# Designing a minibinder for a HipA-domain protein

The target is a HipA N-terminal subdomain 1 domain-containing protein from an unclassified Frigoribacterium, possibly just one domain of it.

Target sequence: MSADLFGTFTNVRPRYARDSSGHVTAYDVERDGVVLGRLWWDSTVDAASYVPSPSQGDIAMNVGMGWMRRLSDAKARGLPVQEAVAELLLPGAVPKHFGALAPGSRREFTSPDEVRIF

Starting minibinder, 91 residues: QKFSYVNQPESDDDDEFEAFLAKVKAAKSGDFVLLRFEADGVRYAILFEEGSTEGTLYIEDKNGKITERKVRINAFEDEDENEVYIVRLLR

The site includes the target's strand from Asp4 to Asn11, which pairs with binder strands and presents the rings of Phe6 and Phe9. Nearby lie the target's Arg15 and Arg18, a helical stretch from Asp58 to Arg70, and His97. Every structure and effect here is a prediction, with no binding measurements behind it. Each variant is built on, and compared with, the best design so far, called the parent sequence.

## The binder's first, fifth and sixth strands

The first variant combines Y5F and N74I. Binder Tyr5, on the first strand, only grazes target Thr10 and Asn11, while Asn74, on the fifth, hydrogen-bonds to target Asp58. Predicted binding is stronger, and both swaps enter the parent sequence. Phe5 has no steady target contact, but Ile74 packs against target Asp58 and Met61, and binder Phe76 also meets Met61. Nonpolar contact with the helix may be the gain, though the two swaps cannot be separated.

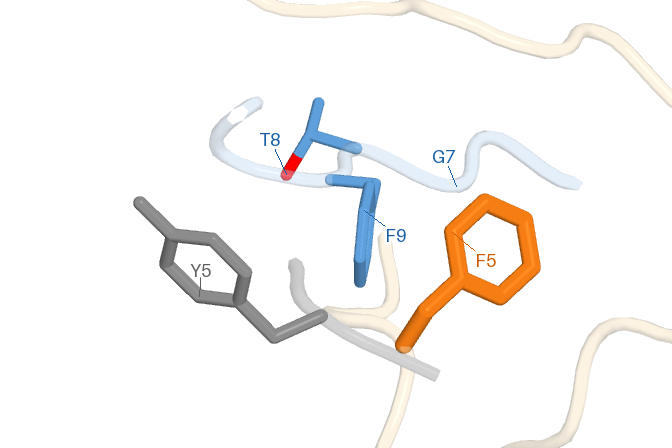
Y5F near target Gly7, Thr8 and Phe9, with the old binder laid onto the new pose, the old side chain gray, the new one orange and target residues blue. In every panel, a dashed line is a polar contact in that particular model; some don't hold up in repeat predictions, and the text doesn't count them.

E77F replaces a fifth-strand glutamate that forms a salt bridge with target Arg18. The calculation disfavors it. The new ring packs on target Met65 and Met68, and binder Glu81 picks up a bridge to Arg18. Even so, a greasy contact seems a poor trade for an acid beside this arginine.

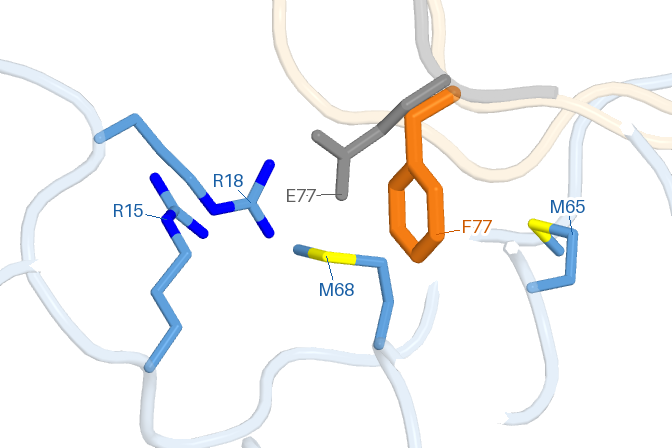
E77F with target Arg15, Arg18, Met65 and Met68.

On the sixth strand, Y85R changes a tyrosine that lightly brushes target Gly7, Met65 and Arg69. This variant is less likely to bind, by the model, and has no reliable pose. One plausible cause is the positive charge brought close to Arg69.

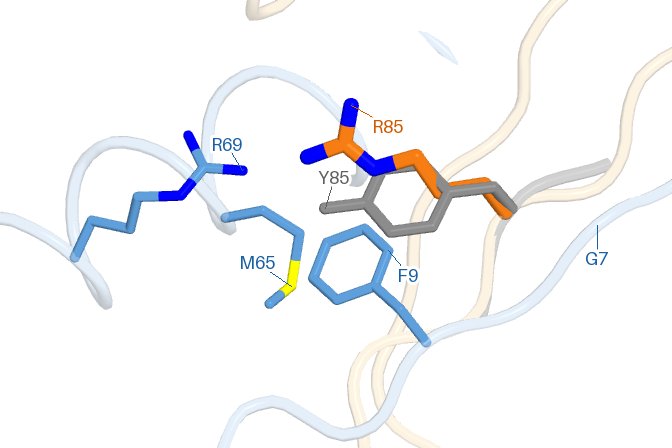
Y85R with target Gly7, Phe9, Met65 and Arg69.

## Target His97, the helix and the paired strand

Next come E49T and E83D. Binder Glu49, on the third strand, rests against target His97. Glu83, on the sixth, hydrogen-bonds to target Asn11, packs on Asn11 and Met65, and bridges to Arg13. The pair is predicted to be severely damaging, and the complex cannot be placed with confidence. Both side chains get shorter and may fall short of their partners, but either could be responsible.

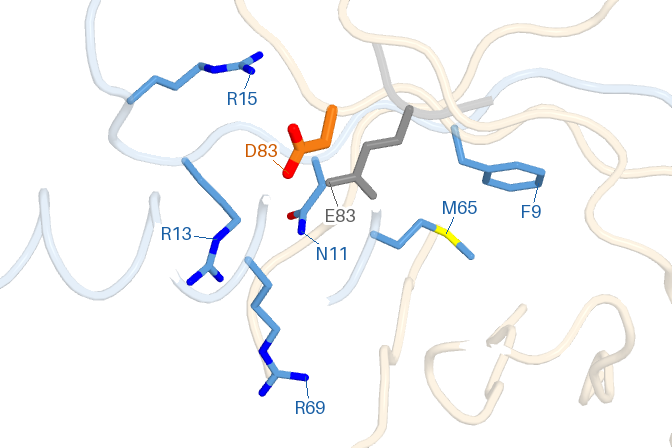
E83D with target Asn11, Arg13, Met65 and Arg69.

K2N alters a binder loop lysine that barely reaches target Thr8. It comes with A75V, at a fifth-strand alanine that packs on target Asn62 and Met65 and hydrogen-bonds to Asn62 through its backbone. The swaps are predicted to be tolerated, with no real gain, so the parent sequence stays. Asn2 makes no lasting contact, and Val75 keeps the alanine's contacts, suggesting room for a slightly larger nonpolar group.

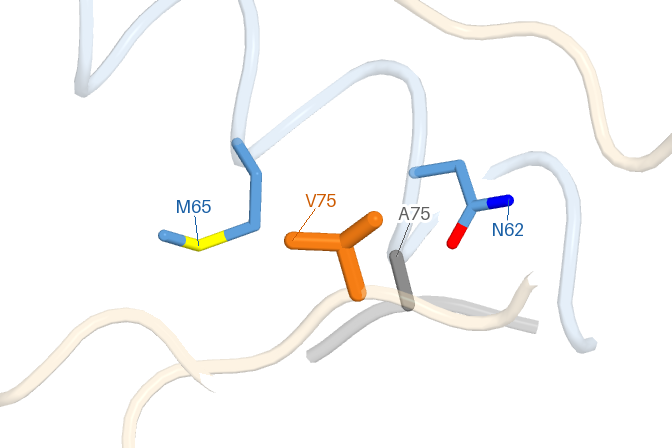
A75V with target Asn62 and Met65.

E49F puts a ring at the binder position touching target His97, while V87L lengthens a sixth-strand valine that, in this parent, skims target Asp4 and Leu5. Predicted binding is much weaker, with no dependable pose. Leucine favors strands less than valine does and might disturb the pairing, or the ring might fit badly at His97.

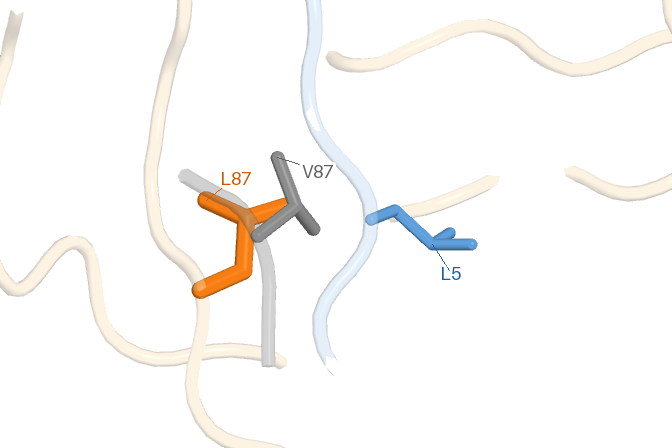
V87L near target Leu5, with the variant laid onto the earlier design's pose.

E50F and E83Y turn two binder acids into aromatics. Glu50, in a loop, bridges to target Arg69 and Arg70, packs on Phe98 and makes a backbone hydrogen bond to His97; Glu83 touches target Asn11, Arg13 and Met65. The change is expected to hurt, and the binder's placement becomes uncertain. Removing negative charge from an arginine-rich surface is a likely reason, though neither swap is tested alone.

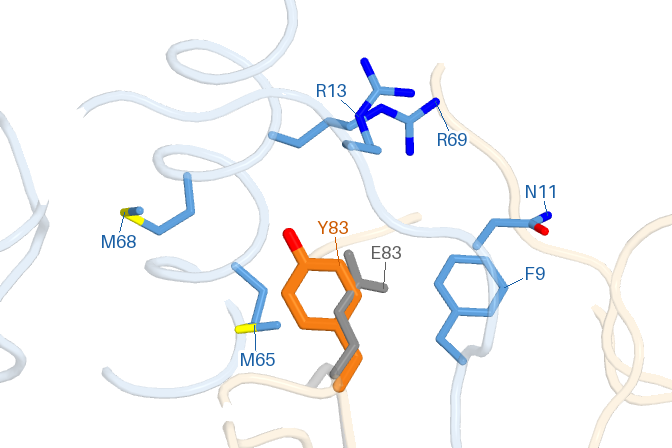
E83Y with target Asn11, Arg13, Met65 and Arg69.

E49M, by itself, changes the binder glutamate lying against target His97. Predicted binding is about the same, and the swap is not kept. Methionine packs on His97 too, so this contact apparently does not need a charge.

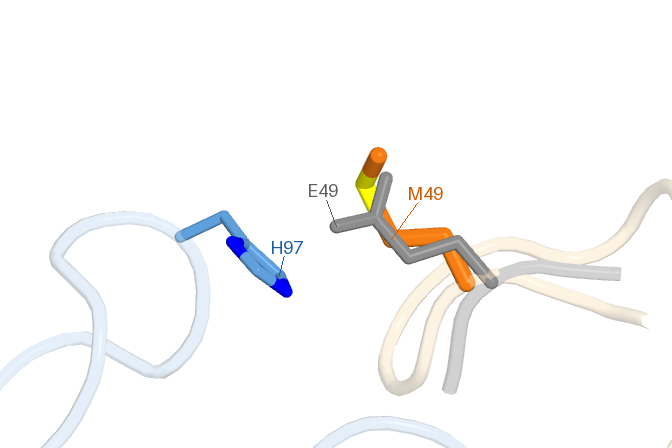
E49M with target His97.

E49L offers the same histidine a branched, nonpolar neighbor in place of the glutamate. The calculation has no clear preference, and Glu49 stays. Leucine keeps the contact, and binder Phe5 and Asn7 gain backbone hydrogen bonds to target Thr10, to no net benefit. Several side chains of moderate length seem to serve equally here.

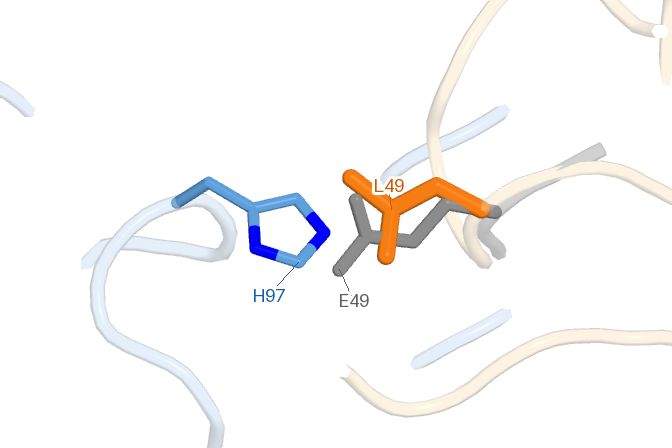
E49L with target His97.

## Around target Phe9, Leu5 and Met61

F37A removes a ring from the binder's second strand, where Phe37 has no steady contact with the target in this parent. The swap is predicted to be advantageous and is carried forward. Ala37 packs on target Phe9, binder Phe5 and Asn7 form backbone hydrogen bonds with target Thr10, and Asn7 also bonds to Asn11. The smaller side chain probably leaves room for Phe9 and lets the target strand settle in.

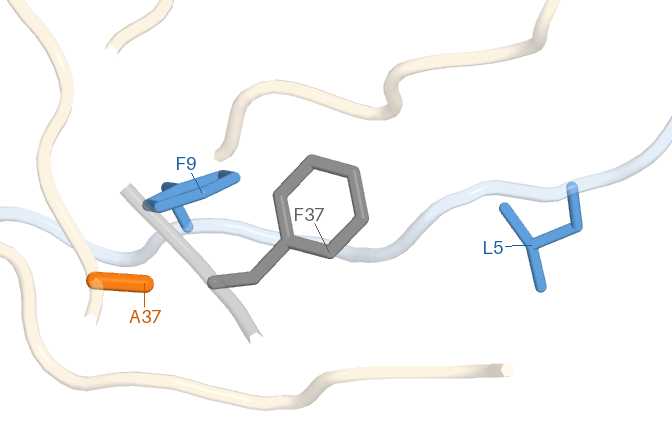
F37A with target Leu5 and Phe9.

S11D changes a binder loop serine with no stable target contact, and R88Y a sixth-strand arginine that packs on target Ala3 and Leu5. Together they make the design more likely to bind, by the model, and both join the parent sequence. Tyr88 lies against target Asp4 and Leu5, while Asp11 stays clear of the interface. The ring may cover the strand better, or the more negative binder may suit the target's arginines.

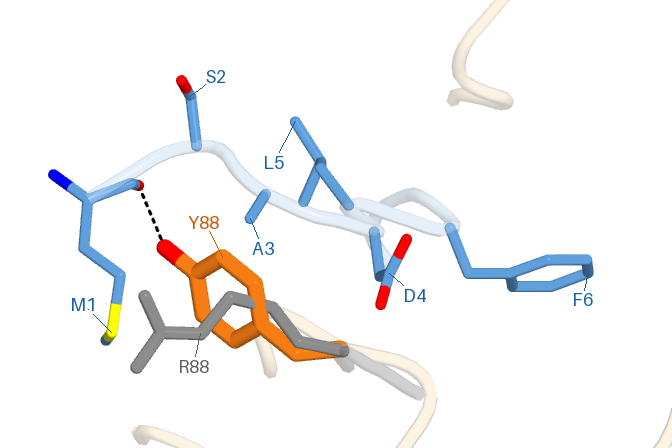
R88Y with the target stretch from Met1 to Phe6.

F76S swaps a fifth-strand phenylalanine, by now only brushing target Met61 and Met65, for a small polar residue. The calculation favors it, so Ser76 is kept. Serine touches those methionines just as lightly, and binder Ile74 loses its contact with Met61. The contacts do not explain the improvement.

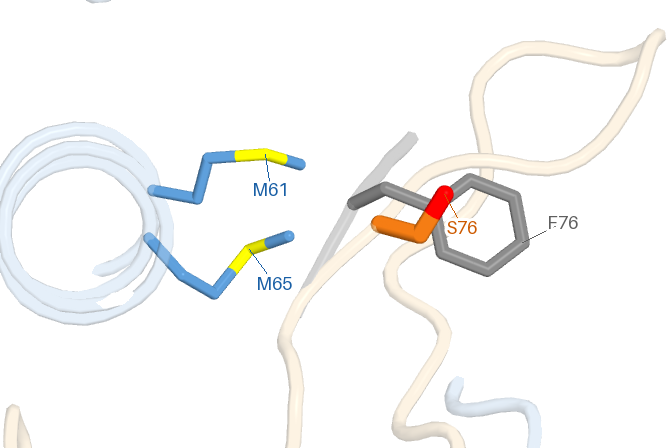
F76S with target Met61 and Met65.

F5E and A75E add two acids to the binder. In the current parent, Phe5 packs on target Phe6 and Phe9 and pairs through its backbone with Thr8 and Thr10; Ala75 sits against target Asn62 and Met65. Predicted binding falls sharply. Glu75 keeps its contacts and adds a salt bridge to target Arg69, but Glu5 barely reaches Thr10 and Asn11, and neighboring strand pairing is partly lost. That points toward position 5, without proving it.

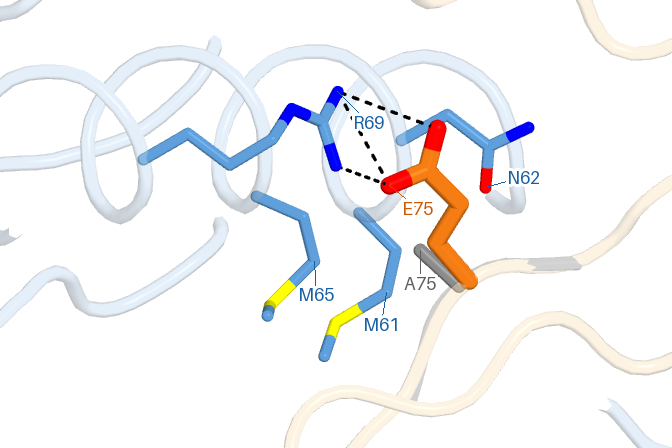
A75E with target Met61, Asn62, Met65 and Arg69.

A37V enlarges the binder alanine that packs on target Phe9. This is expected to hurt a great deal. Valine hardly touches Phe9, and binder Phe5 loses its packing on target Phe6. Since alanine outperforms both valine and phenylalanine, this position seems to work best by leaving space.

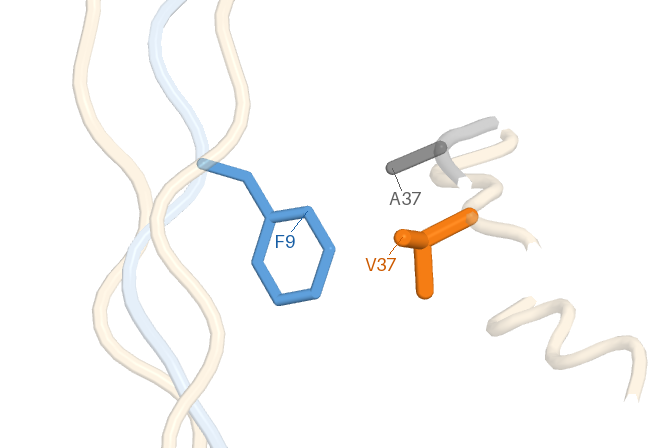
A37V with target Phe9.

## Along the target strand and across to the helix

F3S and Y85N shrink two binder aromatics. Phe3, on the first strand, packs on target Phe6 and makes backbone bonds with Phe6 and Thr8. Tyr85 pairs with the backbone of target Phe9 and packs on Met65. By the model, the variant is far less likely to bind, and no trustworthy pose emerges. Small polar residues can still make backbone bonds, so lost packing or less stable strands may be the cause.

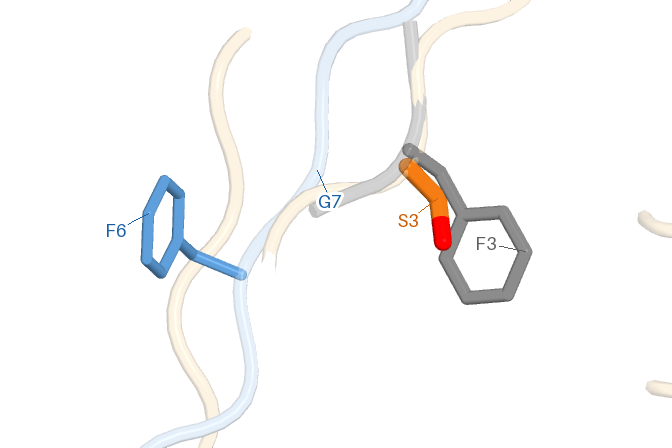
F3S with target Phe6 and Gly7.

K2Y and I74Y introduce tyrosines where binder Lys2 packs on target Leu5 and Ile74 on target Asp58. The pair is strongly disfavored by the calculation. Both rings keep those contacts, and Tyr2 also reaches target Gly7. Elsewhere, though, binder Ala37 loses target Phe9, Leu35 loses Asn11 and Glu83 stops packing on Arg69. Added bulk at either position may shift the fit.

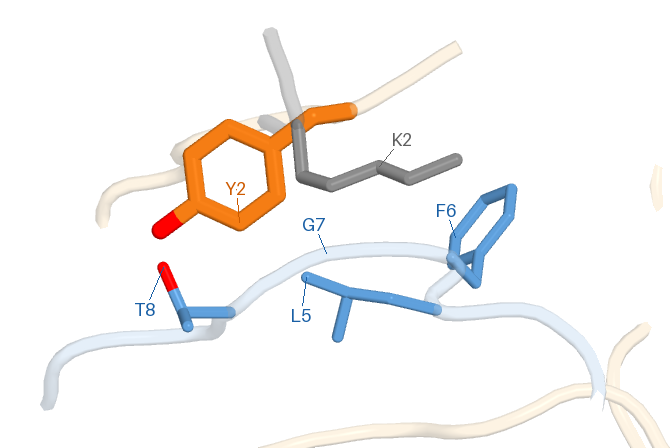
K2Y with target Leu5, Phe6, Gly7 and Thr8.

E77W returns to the binder glutamate that bridges to target Arg18. Predicted binding is far weaker. Tryptophan packs broadly on target Tyr50, Met61, Gly64, Met65 and Met68, but binder Glu81 loses its bridge to Arg15 and Glu49 leaves His97. As with phenylalanine here, new nonpolar contact apparently fails to repay the loss of the acid.

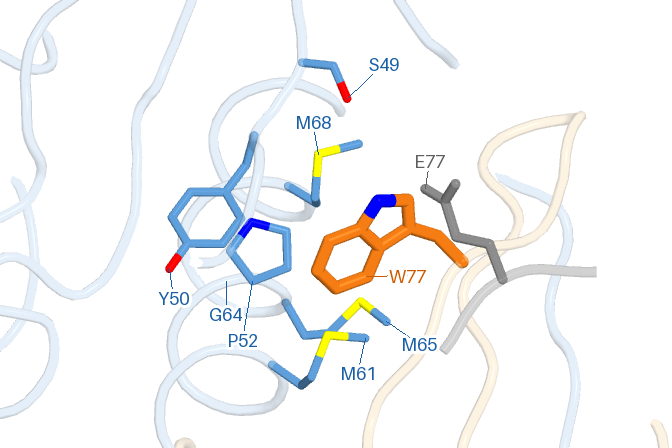
E77W with target Tyr50, Met61, Gly64, Met65 and Met68.

Y44F and L57E alter residues on the binder's third and fourth strands that both pack on target Phe6. The combination is predicted to be highly damaging. Both replacements still touch Phe6, but binder Phe3 and Asn7 lose backbone bonds to target Phe6 and Thr10. Burying a charge against an aromatic ring is the likelier culprit, although the missing hydroxyl could also matter.

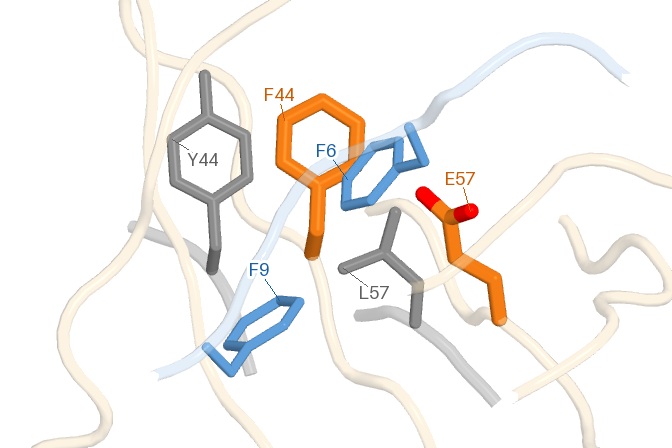
Y44F and L57E with target Phe6 and Phe9.

F3Q and L89K also concern neighbors of target Phe6. Binder Phe3 and the sixth-strand Leu89 both pack on it, and both make backbone bonds to the target strand. These swaps are expected to hurt. The backbone bonds survive and Lys89 still touches Phe6, but Gln3 no longer packs on it, and binder Ala37 loses target Phe9. A more polar lining probably suits these rings less well.

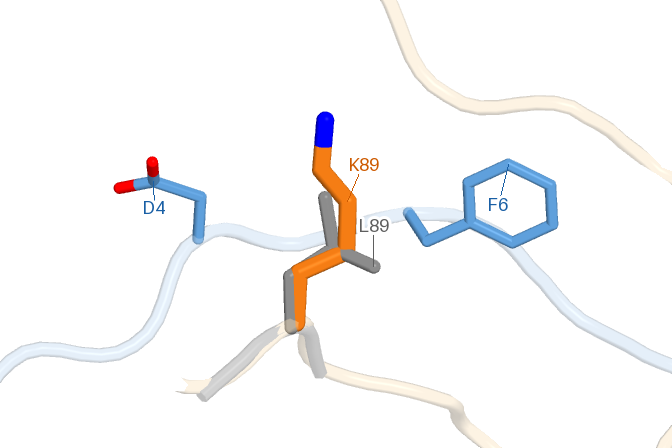
L89K with target Asp4 and Phe6.

## What this target wants from a binder

The best design carries Y5F, S11D, F37A, N74I, F76S and R88Y. Its predicted binding is far stronger than that of the starting design, and its interface is modelled with confidence.

Final sequence: QKFSFVNQPEDDDDDEFEAFLAKVKAAKSGDFVLLRAEADGVRYAILFEEGSTEGTLYIEDKNGKITERKVRIIASEDEDENEVYIVYLLR

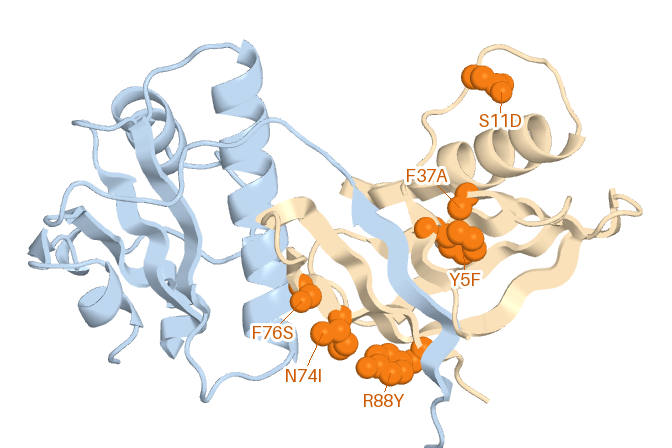
The whole final complex, with the target pale blue, the binder pale orange and side chains that differ from the start as orange spheres.

The predictions favor holding the target's strand with backbone hydrogen bonds from binder positions 3, 5 and 7 and from 83, 85, 87 and 89. They also favor a largely nonpolar lining for target Phe6 and Phe9, supplied by binder Phe3, Phe5, Leu35, Tyr44, Ile46, Leu57, Val87 and Leu89. Position 37 does best with alanine, the smallest residue tried there.

Facing the target's arginines, the calculations favor keeping binder glutamates: Glu50 for Arg69 and Arg70, Glu77 for Arg18, and Glu83 for Arg13 and Arg69, with Glu81 pairing with Arg15. Only the case for Glu77 rests on single swaps. Along the target helix, binder Ile74, a small residue at 75, Ser76 and Tyr85 fit the predictions, as does Tyr88 over target Leu5. Binder position 49 accepts glutamate, methionine or leucine.

The predictions argue against larger residues at binder position 37, aromatics at 77 and arginine at 85. Less directly, since those swaps come in pairs, they warn against polar or charged replacements around target Phe6 and Phe9. Extra contacts alone are a poor guide, as several variants gain them and are still predicted to bind more weakly.